The binder covers a stretch of DinB, a damage-inducible protein from Echinicola, made up of several helices, a long loop and the edge of a strand. Its first helix lies across the target's helices and loop, its other two helices meet the same loop, and its tail extends over the neighbouring surface. Every structure and binding outcome here is an in silico prediction, not a measurement.

The target sequence is MEMIVFFKELFDYVFTQNQRIIQQLRDQPDKASERSQLLLSHIVNAHHIWNAKIIQSTPLMKPWDLHSLEKVDSMDRENLENTRAILSEMELDQEVPYRLRGRKTFHHPVGDLLFQVVNHTAYHRGQIATEFRKCGMEPIMSEYIVHKMTGNKKK

The starting binder is QDRLRERFDLQVARELISRGFPDQDEALRFVRIMAGGAPYPSDDPNSPAARVFRRLSDDDDYLLFGSPPPRRQ

Round 1 makes Gln11His + Arg55Phe in the binder, and computed binding goes down. Beforehand, Gln11 in the first helix hydrogen bonds to the target's Asn82, while Arg55 in the third makes a backbone hydrogen bond with the target's Lys62. The mutant cannot be placed reliably on the target, so neither change can be singled out.

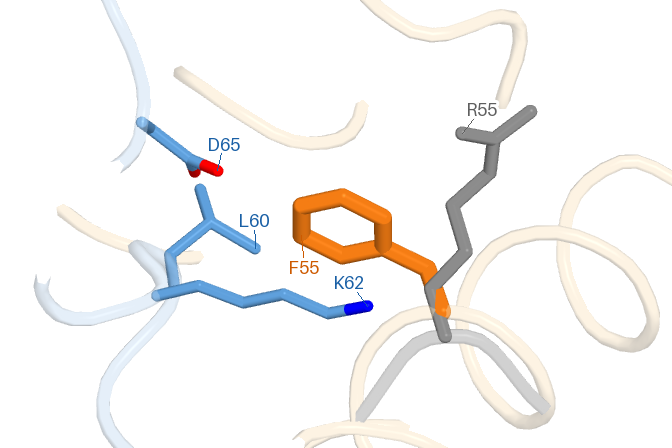
Arg55Phe is shown near the target's Leu60, Lys62 and Asp65, with the old side chain gray, the new one orange and target residues blue. Here and below, any dashes link polar atoms that lie close in one sampled model; the text goes by what most predictions agree on, which may be fewer bonds.

In round 2, Glu15Tyr + Leu56Ile is predicted to bind worse than the starting design. Tyrosine keeps the first helix against the target's Leu60 and Met61 but cannot make the glutamate's salt bridge to Lys71. Isoleucine also stays on Leu60, although its branching near the backbone suits a helix less well. Either the lost charge or the altered shape could be responsible.

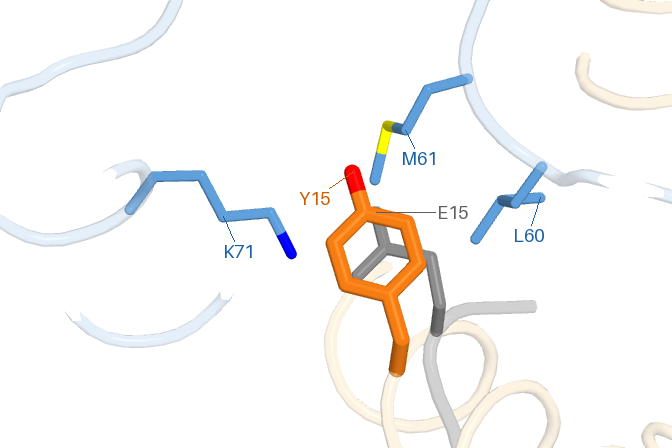
Glu15Tyr is shown with the target's Leu60, Met61 and Lys71.

Round 3 brings Leu4Met + Arg7Gln + Asp58Glu, which ranks lower. Methionine covers the same largely hydrophobic patch as leucine, formed by the target's Ile55, Ala85, Ile86, Glu89 and Met90. Neutral Gln7 gives up a salt bridge to the target's Glu81, while the longer Glu58 in the binder's tail gains one to Lys62. The contacts do not show which change tips the balance.

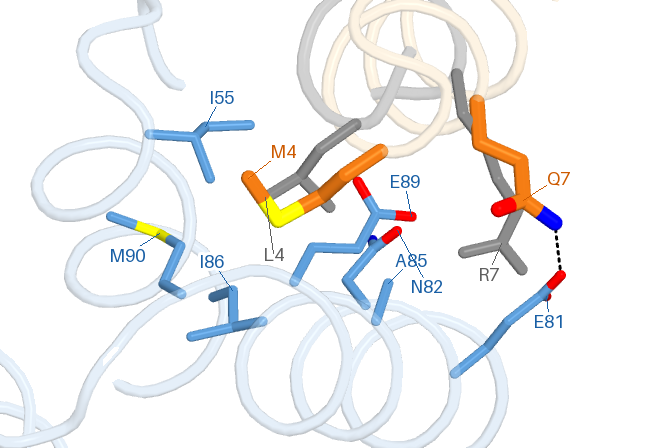
Leu4Met and Arg7Gln are shown with target residues including Ile55, Glu81, Ile86 and Glu89.

Phe8Leu, in round 4, is predicted to impair binding. The phenylalanine projects from the first helix against the target's His48, Ala52, Ile55, Ser57 and Asn82, and with leucine there the binding mode becomes uncertain. Since this is a single mutation, it suggests that hydrophobicity is not enough and that the site needs the reach and flat face of a ring.

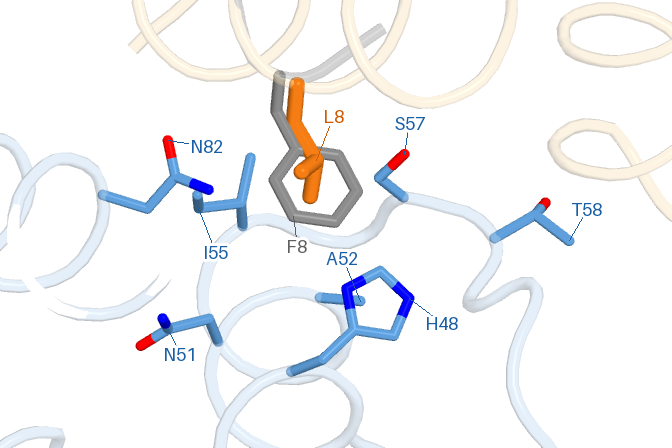
Phe8Leu is shown among the target's His48, Ala52, Ile55, Ser57 and Asn82.

With Met34Thr + Leu56Ser in round 5, computed binding stays about level. Threonine in the second helix keeps methionine's contact with the target's Thr58 and adds a hydrogen bond to it. The small Ser56 no longer reaches the target's Leu60, but the binder's Phe53 now lies against it, which may compensate. The starting design remains the best design so far.

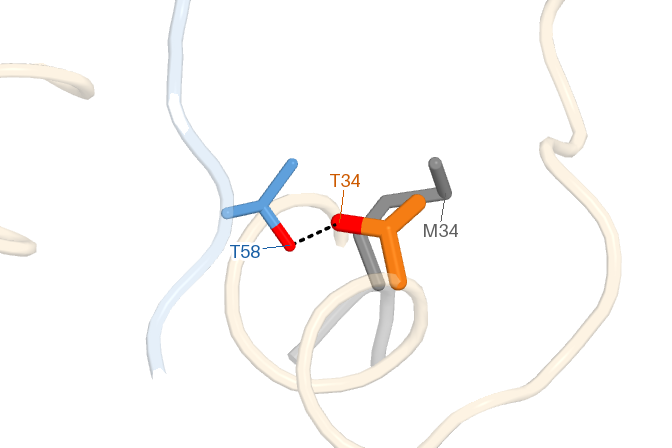
Met34Thr is shown beside the target's Thr58.

Round 6 tries Asp61His + Leu63Met and is predicted to bind worse. Both positions are in the tail, where Asp61 hydrogen bonds to the backbone of the target's Arg101 and Leu63 nestles among the target's Ala46, Ile49, Trp50 and Pro63. No dependable complex emerges. Losing the acid or putting a more flexible side chain in the hydrophobic pocket might each loosen the tail.

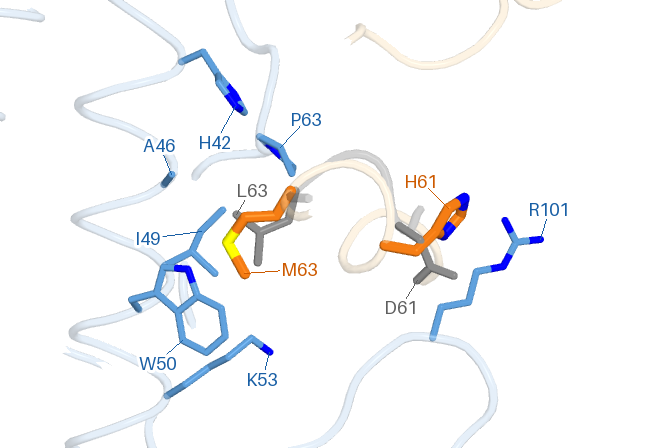
Leu63Met and Asp61His are shown with target residues including Ile49, Trp50, Pro63 and Arg101.

In round 7, Phe8Tyr + Ala35Gly ranks lower. Tyrosine keeps most of phenylalanine's neighbours but loses the target's His48. Ala35 in the second helix rests on the target's Ser57 and makes a backbone hydrogen bond to Thr58, whereas glycine only grazes Thr58. Glycine also tends to destabilize helices, but this pair alone cannot separate the two effects.

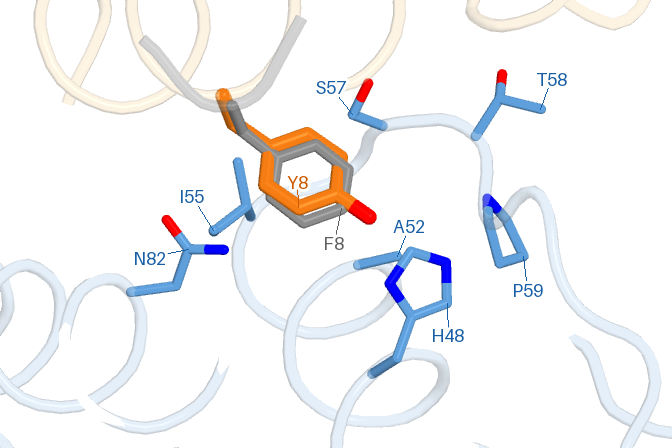
Phe8Tyr is shown with target residues including His48, Ala52, Ile55 and Thr58.

Computed binding falls sharply in round 8, with Arg3Gly + Arg5Tyr + Ala35Glu. Originally Arg3 only brushes the target's Glu89, Arg5 lies on Ile55, and Ala35 sits close against the long loop. The mutant has no trustworthy placement. A glycine in the first helix and a large, charged residue in alanine's place are both plausible liabilities.

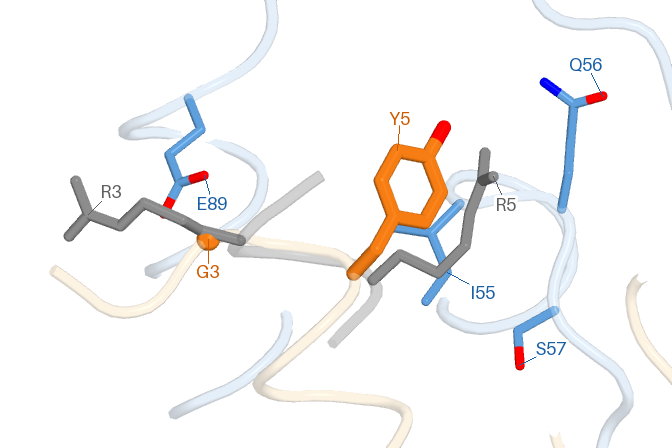
Arg5Tyr and Arg3Gly are shown with the target's Ile55, Gln56, Ser57 and Glu89.

Round 9, Asp61Glu, leaves predicted binding essentially unchanged and is not kept. The longer acid loses its hydrogen bond to the backbone of the target's Arg101, but the binder's adjacent Asp60 takes over that bond and contacts the target's Leu100. The acidic stretch of the tail seems able to shift along this strand.

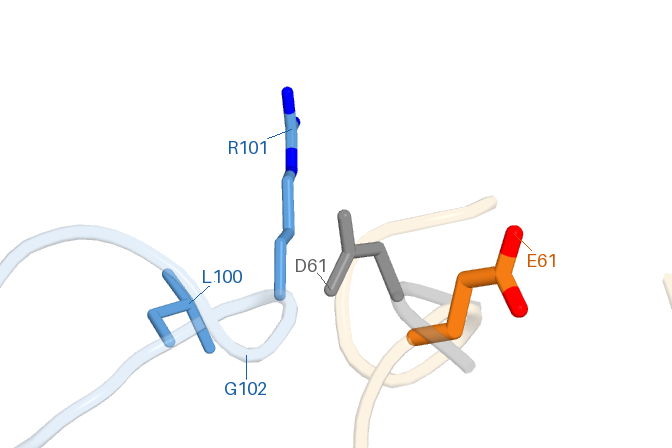
Asp61Glu is shown beside the target's Leu100, Arg101 and Gly102.

Gln11Leu + Asp61Ala + Leu64Phe, in round 10, is predicted to bind far worse. It removes the side chains that hydrogen bond to the target's Asn82 and Arg101, and enlarges the tail residue resting on the target's Leu100. The complex is too uncertain to interpret, so the lost polar groups and the added bulk remain equally suspect.

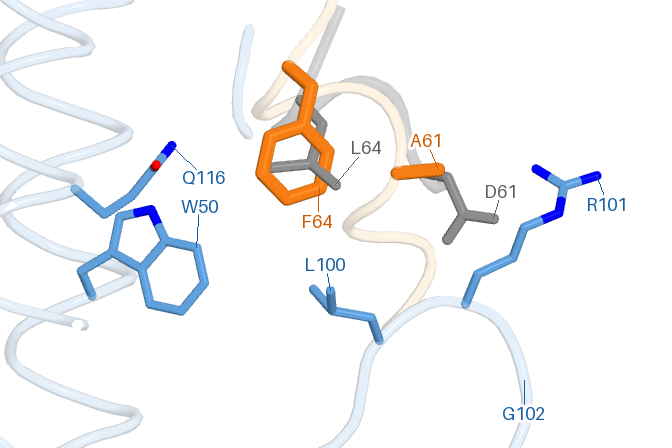
Leu64Phe and Asp61Ala are shown with target residues including Trp50, Leu100 and Arg101.

In round 11, Pro68Val ranks about the same and is dropped. Proline lies against the target's Leu38 and Trp64, while valine makes only glancing contact with Trp64. The binder's Gly66 also loses its backbone hydrogen bond to the target's Gln127. These contacts near the end of the tail apparently contribute little.

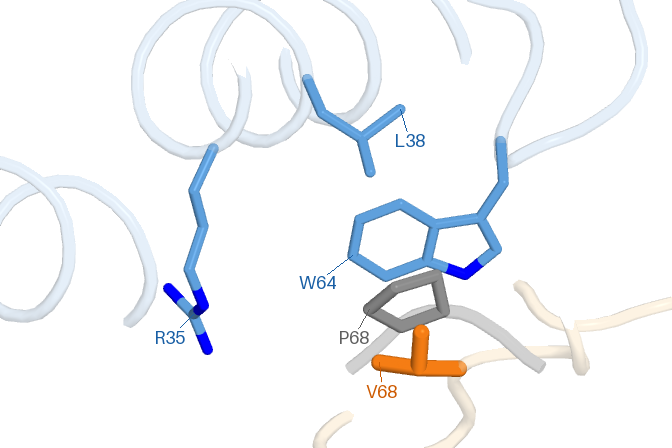
Pro68Val is shown with the target's Arg35, Leu38 and Trp64.

Round 12 makes Phe8Tyr alone, and computed binding goes up. The ring stays against the target's Ala52, Ile55 and Ser57, trading contacts with His48 and Asn82 for a hydrogen bond to the backbone of Thr58. The binder's Arg5 and Arg19 also gain hydrogen bonds to that loop's backbone. Tyrosine probably suits the site because it offers both a ring for the hydrophobic wall and a hydroxyl for the loop. This becomes the best design so far, and it points to Ala35Gly as the trouble in round 7.

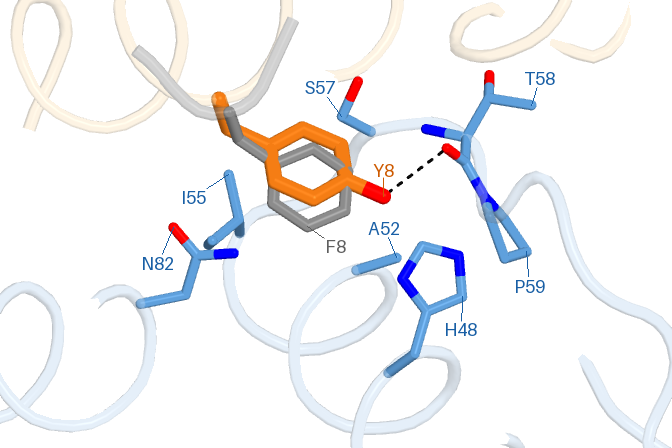
Phe8Tyr is shown with the target's Ala52, Ile55, Ser57 and Thr58.

On that new background, round 13 adds Gln1Thr + Gly66Leu, with little change in predicted binding. At the binder's N terminus, a hydrogen bond to the target's Gln94 gives way to contact with Met90. Leucine in the tail, like glycine, hardly engages the surface around the target's His124, so its extra hydrophobic area seems to go unused. Neither mutation is retained.

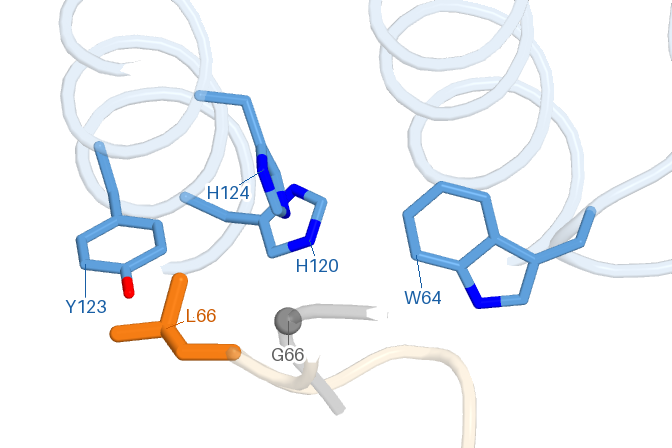
Gly66Leu is shown near the target's Trp64, His120, Tyr123 and His124.

Arg55Tyr, in round 14, ranks level with the best design so far and is set aside. In that design, the arginine lies along the target's Lys62 and forms a salt bridge with Asp65. Tyrosine rests on both and hydrogen bonds to Asp65, which looks like an even exchange.

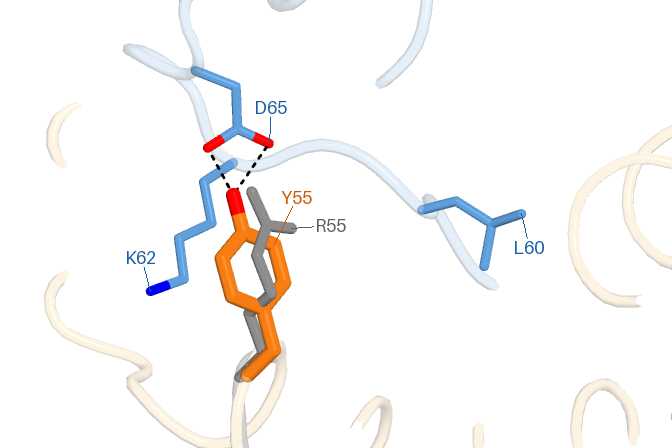
Arg55Tyr is shown with the target's Leu60, Lys62 and Asp65.

In round 15, Leu56Val is predicted to impair binding. Both side chains touch the target's Leu60, so the contacts do not explain the loss. Valine, like the isoleucine of round 2, branches near the backbone and may sit poorly in the third helix. That would fit better than size alone, given that serine was tolerated in round 5.

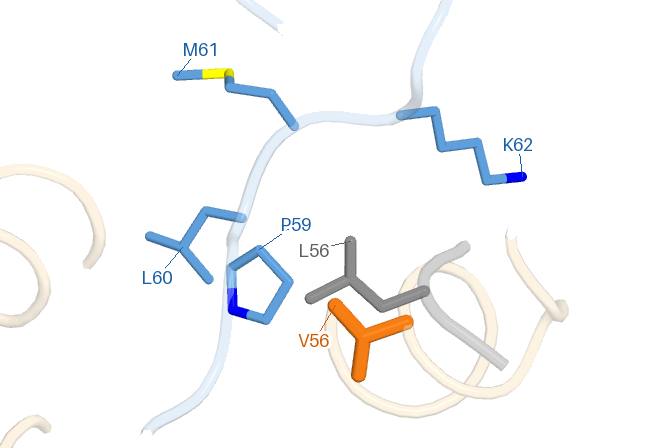
Leu56Val is shown beside the target's Pro59, Leu60, Met61 and Lys62.

Round 16 combines Gln1Lys + Leu56Thr + Tyr62Asn and ranks far lower. Lysine loses the hydrogen bond to the target's Gln94, and threonine, also branched near the backbone, leaves the target's Leu60. Asparagine keeps the tail's backbone hydrogen bond to the target's Trp64 but lies on Pro63 instead of the tryptophan. The binder's Arg5 and Arg19 lose their hydrogen bonds to the loop too, suggesting a widely loosened grip that no one mutation can be blamed for.

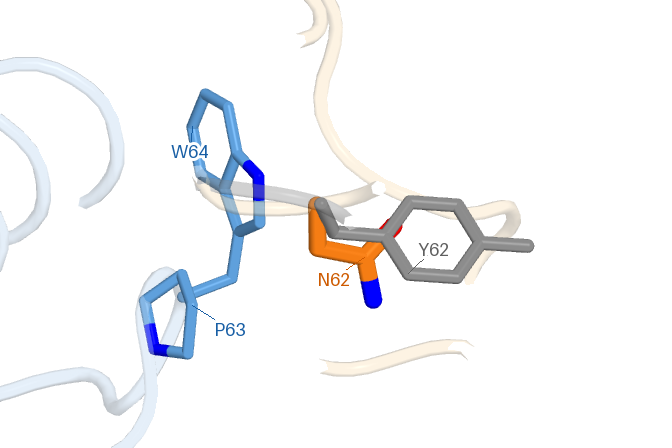
Tyr62Asn is shown with the target's Pro63 and Trp64.

With Phe65Arg + Gly66Asp in round 17, the binder is predicted to bind better. Position 65 in the tail only skims the target's His42 and Trp64 with either side chain, so arginine may relieve the binder of a poorly buried hydrophobic group. Aspartate reaches the target's Tyr123 and hydrogen bonds to it, a natural pairing of carboxylate and hydroxyl. Their separate contributions are unknown, and both join the best design so far.

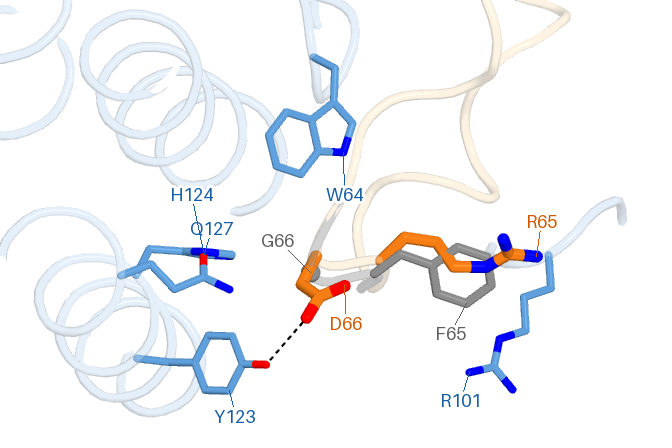
Gly66Asp and Phe65Arg are shown with target residues including Trp64, Tyr123 and His124.

Round 18 introduces Met34Phe + Arg55Tyr + Asp58Gln, and computed binding rises. Phenylalanine takes methionine's place on the target's Thr58. Tyrosine again lies on the target's Lys62 and hydrogen bonds to Asp65, removing a positive charge that here sits close to the lysine. Glutamine hydrogen bonds to Lys62, where aspartate had no lasting contact. Because Arg55Tyr was neutral on the earlier background, the gain may come from its companions or from the combination. All three are carried forward.

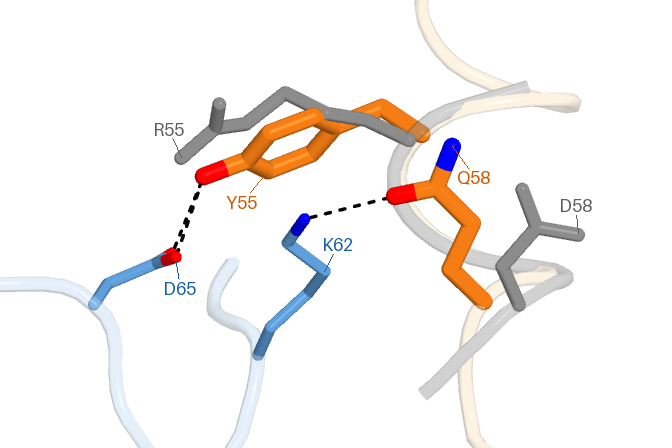
Arg55Tyr and Asp58Gln are shown with the target's Lys62 and Asp65.

The best design overall carries Phe8Tyr + Met34Phe + Arg55Tyr + Asp58Gln + Phe65Arg + Gly66Asp. It is predicted to bind far better than the start, with a confidently modelled interface, and its sequence is QDRLRERYDLQVARELISRGFPDQDEALRFVRIFAGGAPYPSDDPNSPAARVFRYLSQDDDYLLRDSPPPRRQ

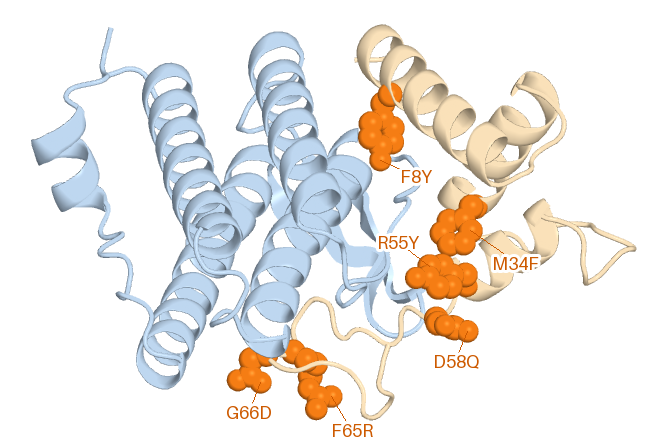
The final complex shows the target in pale blue and the binder in pale orange, with side chains that differ from the start as orange spheres.

The predictions favor a binder that grips the target's long loop, from Ser57 to Asp65, with hydrophobic anchors on either side. The clearest preference is at binder position 8, where tyrosine covers the target's Ala52 and Ile55 while hydrogen bonding to the Thr58 backbone. The best design also keeps Leu4 on the patch around the target's Ile86, Ala35 against the loop, and Leu63 in the pocket by the target's Ile49 and Trp50. Its Val12, Leu16 and Leu56 surround the target's Leu60, and its Tyr62 rests on the target's Trp64.

Around these anchors, the predictions lean toward polar partners, though these gains come only in combinations: tyrosine at binder position 55 and glutamine at 58 for the target's Lys62 and Asp65, and aspartate at 66, beside arginine at 65, for the target's Tyr123. They disfavor leucine at binder position 8, valine and probably other side chains branched near the backbone at 56, and glycine at 35. Replacing the binder's Gln11 or removing the acid at 61 also calls for caution, since every such variant, always with other mutations, loses a reliable predicted complex.